The target is an Slp family lipoprotein from Nitrospirota.

Target sequence: MKKLYVTTICLLLISCAPILTKNVMQEGVYDFRLSELKQNPDLNRGNLFILGGIIVKTALTKEGSLIEAIYVPVNSMGHLKSPGTSNERFLAIYRGKDILDPVIYHEKREITIAGEFAGTRKGIIGEMEYVYPLFNIKEIYLWEEIKASDYYRYPPYFYPLPHYRYRGYPYYDYPYYPYYPWWY

Starting nanobody, the binder, numbered sequentially: QVQLVESGGGSVQAGGSLRLSCAASGSNIYPLEMGWYRQAPGKQRELVAAIRSGGSTDYADFVKGRFTISRDNAKNTVYLQMNSLKPEDTAVYYCKALVLDLDTVEEGQDYWGQGTQVTVSS

Computed backbone of the complex, before any changes:
């Protein structure tokens, strides 16, 4: 029996589901500090973490598809928290069957990954040495880009309810509606 | 060097509309947050609206329902659609952006535009 209620329940279940698969979301640690991993790399090697990122660069290498990103912590559902003013970086490498196409995974795009910590790797940012935490990507989600045209599809006084109803919204929204222009 | 280039200001009659634009330009940058402040003569500069790179927004109480902030991350540009304008909206409107320089390890820094005049006549 197909009913609107069944369709609505399925939509609600999709809205309640984490952005990554249940297996990695249950195993992965999302409440951590990147600096602590770098201080004790051997203690954390092989552990699974859930992290958000703002892509700085994606490159195809002999090891796989390599992403450099600005770290953004995530909530238990995999949505990005506020980055604040932070410019902390990580490297994430995907060694799967396909590549992560740099034209698609380009700078300024936002991601959530489940990554196994693989220690640190030295690199250079500008002219400065930088010690990157390195992750082996098990799962990756690429958030949709937000464009100005998306805001003009709705009347100015009629905005959608909080982004928890829109699975493609990357950041954790504030829980209180004063941020919506609800004046009809 | 990061620059904020504003446009869209001008004069309009009460009840009219204006659309402000502000583009952040610079080499290898990422605006974390962009927004608009305004300052009327003899008053303190005050927040109008702000939007983060992920699209979450803040609005001042006095502009709820009349103004809409939006951004285009690919263009590093923020917009303010101003509807149902009132004479008390007359002010200089300033773009503000919190910007990361992706070629450094420095934390994000705030930048201000030069300001654009909005005048609403009765």
């Amino acid at each position: 029996m197909k009913k609107l209620y069944v369709t609505t329940i399925c939509l609600l279940l999709i809205s309640c589901a984490p952005i990554l698969t249940k297996n990695v979301m249950q195993e992965g640690v999302y409440d951590f500090r990147l600096s602590e991993l770098k201080q004790n790399p051997d203690l954390n090697r092989g552990n699974l973490f859930i992290l958000g990122g703002i892509i700085v660069k994606t490159a195809l290498t002999k090891e796989g598809s390599l992403i450099e990103a600005i770290y953004v912590p995530v909530n238990s559902m995999g949505h990005l928290k506020s980055p604040g003013t932070s410019n902390e970086r990580f490297l994430a490498i995907y060694r799967g069957k396909d590549i992560l196409d740099p034209v698609i995974y380009h700078e300024k795009r936002e991601i959530t990954i489940a990554g196994e910590f693989a220690g640190t790797r030295k690199g250079i940012i500008g002219e400065m040495e930088y010690v990157y935490p390195l992750f082996n990507i098990k799962e990756i989600y690429l958030w949709e880009e937000i464009k100005a045209s998306d805001y003009y599809r709705y009347p100015p006084y009629f905005y959608p309810l909080p982004h928890y109803r829109y699975r493609g919204y990357p950041y954790y929204d504030y829980p209180y509606y004063p941020y919506y222009p609800w004046w009809y | 060097q990061v620059q904020l280039v504003e446009s869209g200001g001008g004069s309009v009659q009460a009840g009219g509309s204006l659309r402000l634009s502000c583009a952040a330009s610079g080499s290898n940058i990422y605006p974390l947050e962009m927004g608009w402040y305004r300052q009327a003569p003899g008053k303190q500069r005050e927040l109008v609206a702000a939007i983060r790179s992920g699209g979450s927004t803040d609005y001042a109480d006095f502009v709820k329902g009349r103004f809409t902030i939006s951004r285009d991350n690919a263009k590093n540009t923020v917009y303010l659609q101003m509807n149902s304008l009132k004479p008390e909206d007359t002010a200089v409107y300033y773009c503000k952006a919190l910007v990361l320089d992706l070629d450094t390890v420095e934390e994000g820094q705030d930048y201000w535009g030069q300001g654009t005049q909005v005048t609403v006549s009765s």

All structures and binding outcomes here came from computational prediction, not measurement.

In the first round, Leu98 to Asn and Asp101 to Ser in the binder's CDR3 had a neutral influence on predicted binding. Asn98 only grazed target Thr85, where leucine had rested, and the pose shifted. Ser101 kept the hydrogen bond to target Asn87, which ran through the binder's backbone and so needed no particular side chain. The starting design remained the current lead.

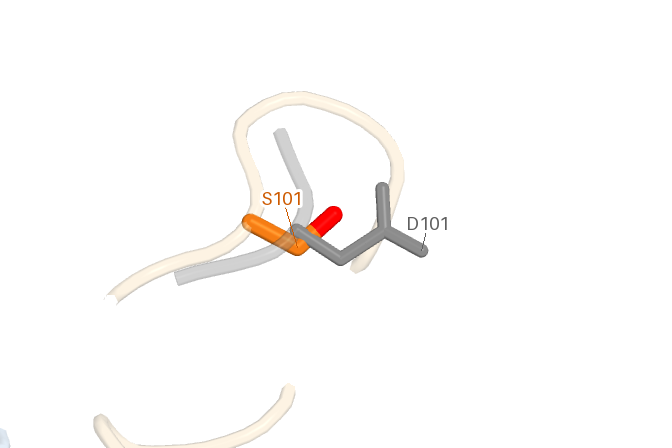
Asp101 to Ser, with no target residue near enough to draw; close-ups show old side chains gray, new ones orange and target residues blue. Here and below, any dashes link polar atoms that lie close in one sampled model; the discussion ignores those that don't recur across predictions.

Computed for Tyr30 to Val in CDR1 with Leu100 to His in CDR3: much weaker binding. No reliable pose emerged. Tyr30 had touched target Ile54 and Lys108 and hydrogen-bonded to Glu110, while Leu100 lay against target Ile70 and Asn87. Lost reach or added polarity could each have been responsible.

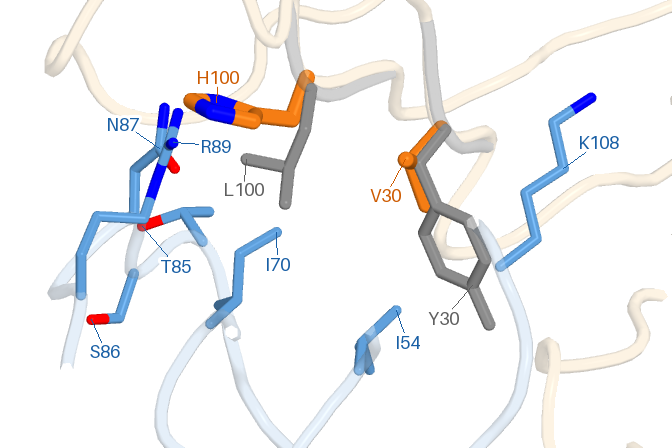
Tyr30 to Val and Leu100 to His, overlaid on the earlier pose near target Ile54, Ile70, Asn87 and Lys108.

Arg52 to Thr in CDR2 with Glu107 to Pro in CDR3 was expected to leave the complex about as stable, and neither was kept. In a shifted pose, Thr52 met target Pro83, where arginine had lacked a steady partner. Pro107 still touched target Thr85 but lost glutamate's hydrogen bond, perhaps an even trade.

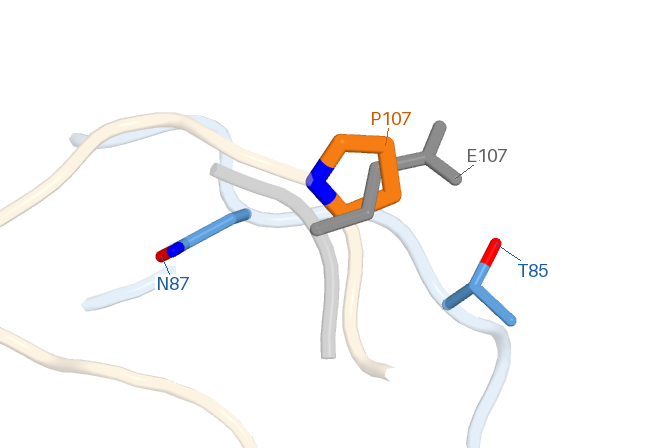
Glu107 to Pro beside target Thr85 and Asn87.

With Leu32 to Val in CDR1 and Asp103 to Glu in CDR3, modelled engagement of the target improved, making this the current lead. The smaller Val32 eased off target Pro83, and position 103 stayed peripheral. As the pose shifted, binder Glu33 hydrogen-bonded to target Ser82, while binder Arg52 met target Pro83 and bonded to the Leu80 backbone. These gains apparently outweighed binder Tyr30 losing target Ile54 and Glu110.

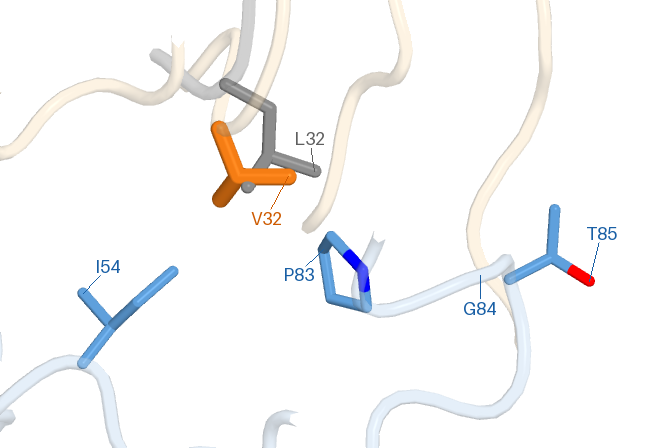
Leu32 to Val near target Ile54, Pro83, Gly84 and Thr85.

Judged against the current lead, the variant with Glu103 to Asn and Glu106 to Ser had a looser predicted hold. Local contacts did not explain this: position 103 stayed peripheral, and Ser106 kept the backbone bond to target Asn87. Elsewhere, binder Arg52 left target Pro83, and binder Gly55 lost its backbone bond to target Glu110.

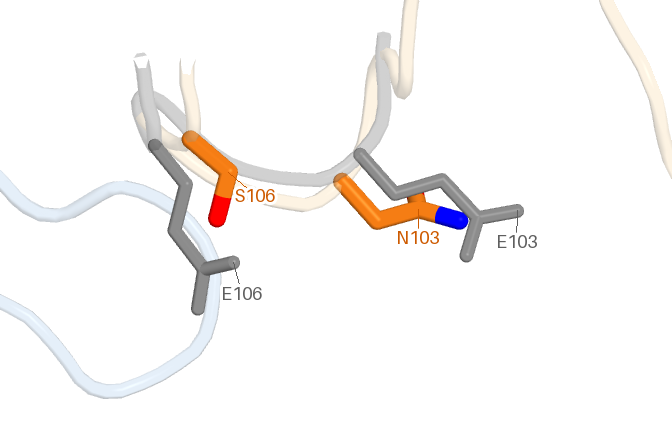
Glu103 to Asn and Glu106 to Ser, with no target residue near enough to draw.

The variant with Gly54 to Ser and Gly55 to Asn in CDR2 was predicted to perform far worse than the current lead. Ser54 made only faint contact, like the glycine before it, and Asn55 traded the bond to target Glu110 for contact with Ile146. The pose shifted, and binder Ser56 also lost target Glu110, although binder Ser53 picked it up. The loop may have needed glycine's flexibility.

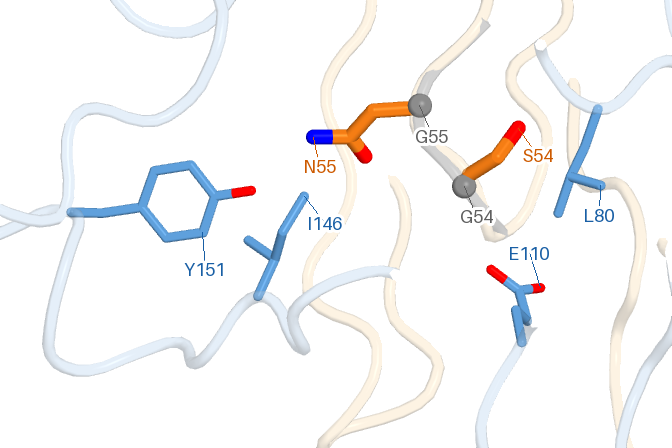
Gly54 to Ser and Gly55 to Asn near target Leu80, Glu110 and Ile146, with the old binder overlaid on the new pose.

Leu98 to Tyr and Gly108 to Thr in CDR3 strongly disfavored predicted binding, leaving no dependable pose. Leu98 had rested on target Gly84 and Thr85, and Gly108 had bonded backbone to backbone with that threonine. Such a close approach plausibly left little room for bulk.

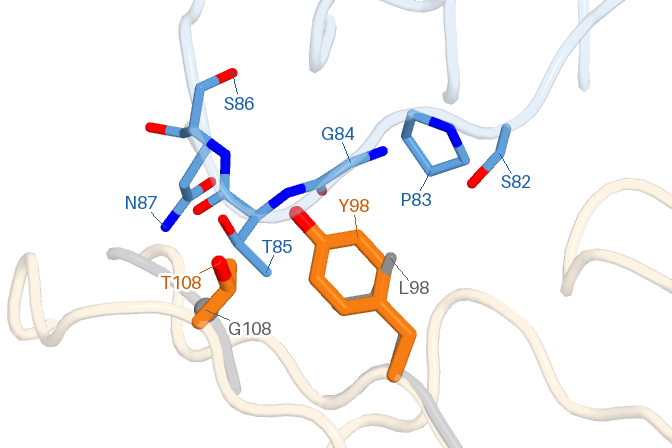
Leu98 to Tyr and Gly108 to Thr, overlaid on the earlier pose along target Ser82 to Asn87.

For Tyr30 to Arg with Gly55 to Ser, the computed result was far weaker binding, with the binder's placement uncertain. Tyr30 had leaned on target Lys108, which might repel an arginine. Gly55 had supplied a backbone bond to target Glu110, so either substitution could have contributed.

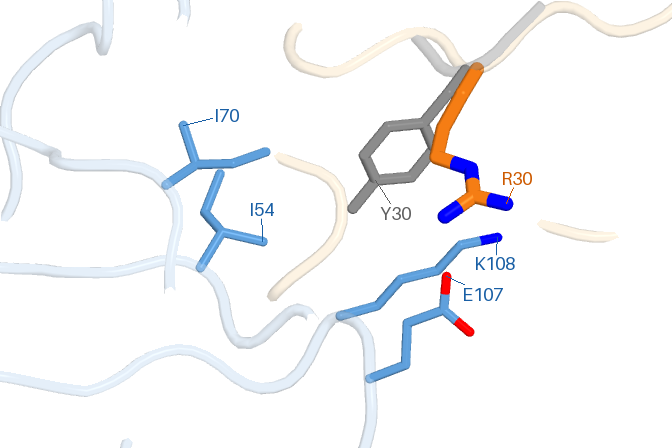
Tyr30 to Arg, overlaid on the earlier pose near target Ile54, Ile70 and Lys108.

Glu33 to Arg with Leu98 to Arg was expected to weaken the complex greatly, and no trustworthy pose was found. Glu33 had hydrogen-bonded to target Ser82, and Leu98 had covered target Gly84 and Thr85. Long, positive side chains probably fitted this small-residue loop poorly.

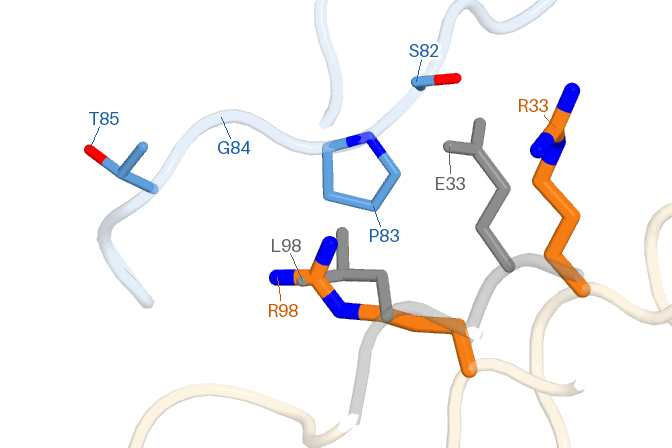
Glu33 to Arg and Leu98 to Arg by target Ser82, Pro83, Gly84 and Thr85.

With Leu100 to Ile and Glu106 to Ser, the target was predicted to be engaged less well than by the current lead. Ile100 kept target Ile70 but lost Asn87, while Ser106 retained its backbone bond. Binder Arg52 and Gly55 lost the same contacts as in round five, pointing tentatively to the shared Ser106.

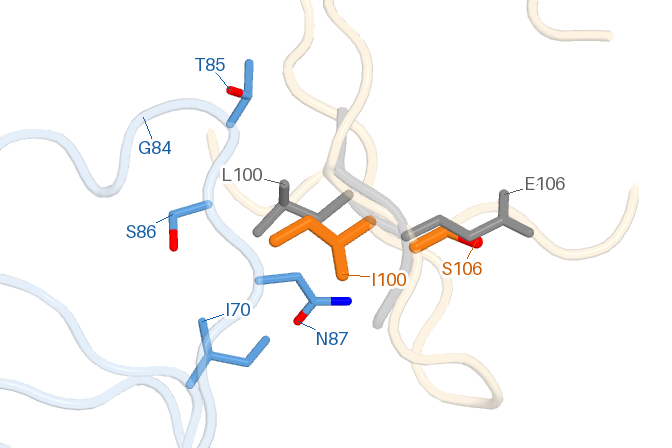
Leu100 to Ile and Glu106 to Ser near target Ile70, Thr85 and Asn87.

Pairing Glu33 to Arg with Glu106 to Ser gave a much looser modelled hold and no credible pose. The fall exceeded those of the earlier Ser106 variants, suggesting that glutamate's bond to target Ser82, or its negative charge, mattered at binder position 33.

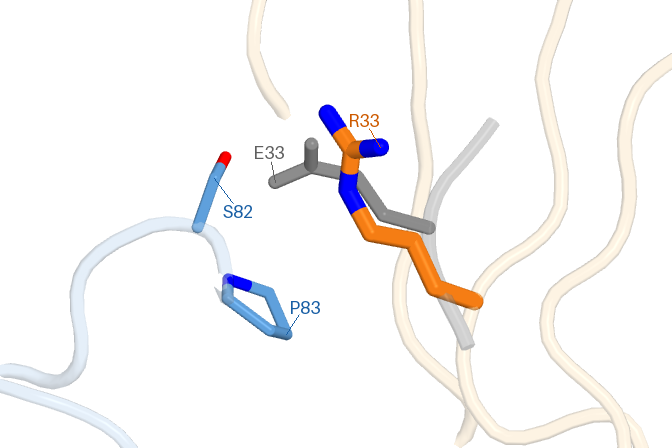
Glu33 to Arg beside target Ser82 and Pro83.

The variant with Glu103 to Ile and Val105 to Leu performed far below the current lead in prediction. Ile103 remained peripheral, and Leu105 touched target Ile125 and Tyr130 as valine had. However, the pose shifted, undoing the contacts that binder Glu33 and Arg52 had gained in round four, even as binder Tyr30 recovered its earlier ones. The longer leucine may have nudged the binder aside.

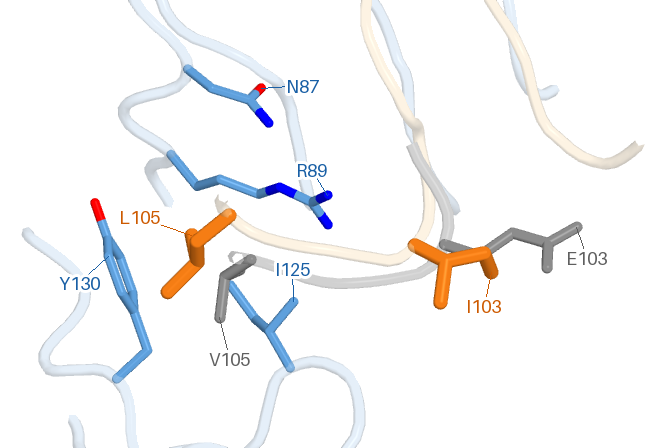
Glu103 to Ile and Val105 to Leu near target Arg89, Ile125 and Tyr130.

Val32 to Leu with Glu107 to Pro heavily disfavored modelled binding. The binder adopted a different pose: Leu32 pressed on target Ile54 and Glu110, where valine had brushed Ile54 and Pro83, and position 107 moved from target Thr85 to Ile70. Both residues had been tolerated earlier, so their cost seemed to depend on context.

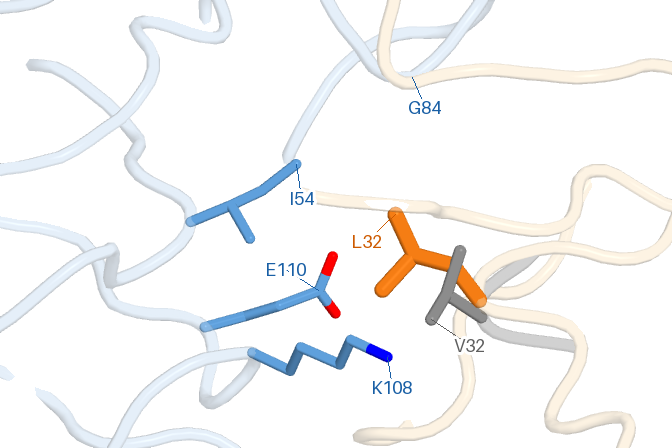
Val32 to Leu near target Ile54, Lys108 and Glu110, with the old binder overlaid on the new pose.

Computed for Val32 to Leu with Glu106 to Ser: much weaker binding, without a settled pose. Valine had only skimmed target Ile54 and Pro83. This second setback with leucine hinted that the current lead's arrangement needed the smaller residue, though Ser106 clouded the comparison.

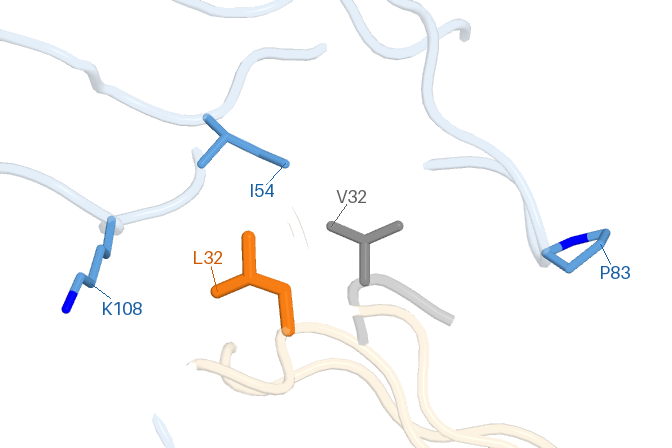
Val32 to Leu among target Ile54, Pro83 and Lys108.

Gly55 to Tyr with Glu103 to Asp was expected to leave the complex essentially unchanged, and the current lead stood. Tyr55 gave up the backbone bond to target Glu110 but lay across Glu145, Ile146 and Lys147, perhaps compensating. Glycine was evidently not essential there. Asp103 stayed as peripheral as glutamate.

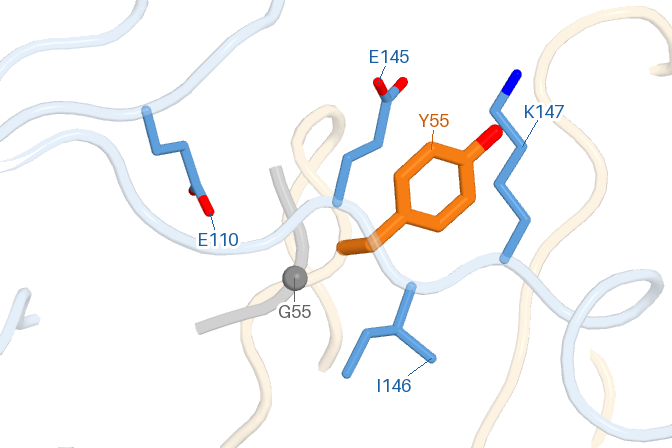
Gly55 to Tyr near target Glu110, Glu145, Ile146 and Lys147.

With Ser53 to Val in CDR2 and Glu103 to Asn, predicted engagement was far better, and this variant became the current lead. Serine had hardly reached target Ile54 and Lys108, whereas valine settled against both, a good match for isoleucine and lysine's hydrocarbon stem. In the shifted pose, binder Tyr30 gained target Ile70, while binder Gly55 released target Glu110. Asn103 remained peripheral, making Val53 the likelier cause, though it was never tested alone.

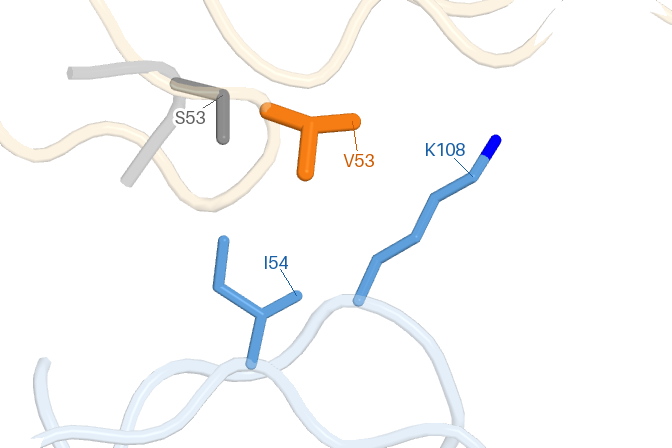
Ser53 to Val beside target Ile54 and Lys108.

Judged against the current lead, Leu102 to Asp with Val105 to Ile gave a far looser predicted hold and no convincing pose. Leu102 had touched target Ile70 and bonded through its backbone to Arg89, while Val105 sat against target Ile125 and Tyr130. A charge beside Ile70, or extra bulk at binder position 105, could have disrupted this largely nonpolar patch.

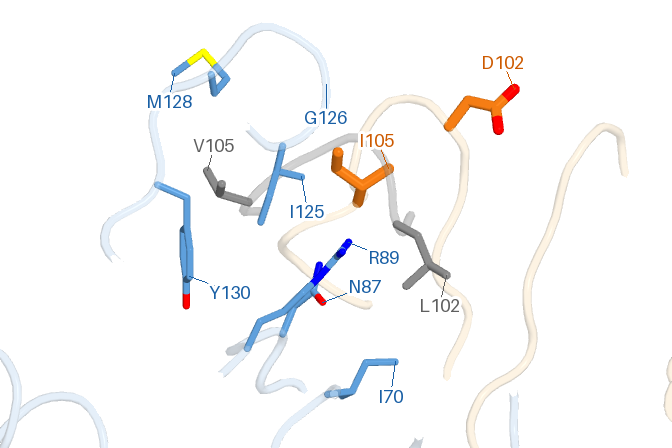
Leu102 to Asp and Val105 to Ile, overlaid on the earlier pose near target Ile70, Arg89, Ile125 and Tyr130.

The best design overall came from round sixteen. It carried Leu32 to Val, Ser53 to Val and Asp103 to Asn, and was predicted to bind far better than the start, with a confidently modelled interface.

Final sequence: QVQLVESGGGSVQAGGSLRLSCAASGSNIYPVEMGWYRQAPGKQRELVAAIRVGGSTDYADFVKGRFTISRDNAKNTVYLQMNSLKPEDTAVYYCKALVLDLNTVEEGQDYWGQGTQVTVSS

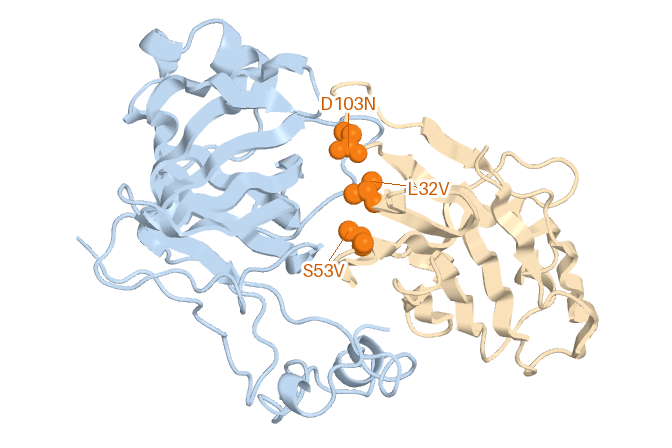
The whole final complex, with the target pale blue, the binder pale orange and side chains differing from the start as orange spheres.

Overall, the predictions favored nonpolar binder side chains of fitting size: Val53 against target Ile54 and Lys108, Leu100 and Leu102 against target Ile70, and Val105 against target Ile125 and Tyr130. They also favored aromatic Tyr30 beside target Ile70 and Lys108, and a compact Val32.

The binder's polar anchors were Glu33 to target Ser82, Arg52 to target Leu80, Ser56 to target Glu110, and the CDR3 backbone to target Thr85, Asn87 and Arg89. Binder Gly54, Glu106 and Gly108 seemed worth keeping, while position 103 accepted acidic or amide side chains.

In the binder, the predictions argued against arginine at 30, 33 or 98, extra bulk at 32, 98, 105 or 108, polar residues at 100 or 102, and serine at 106. Because substitutions came in pairs, each of these preferences remained an inference.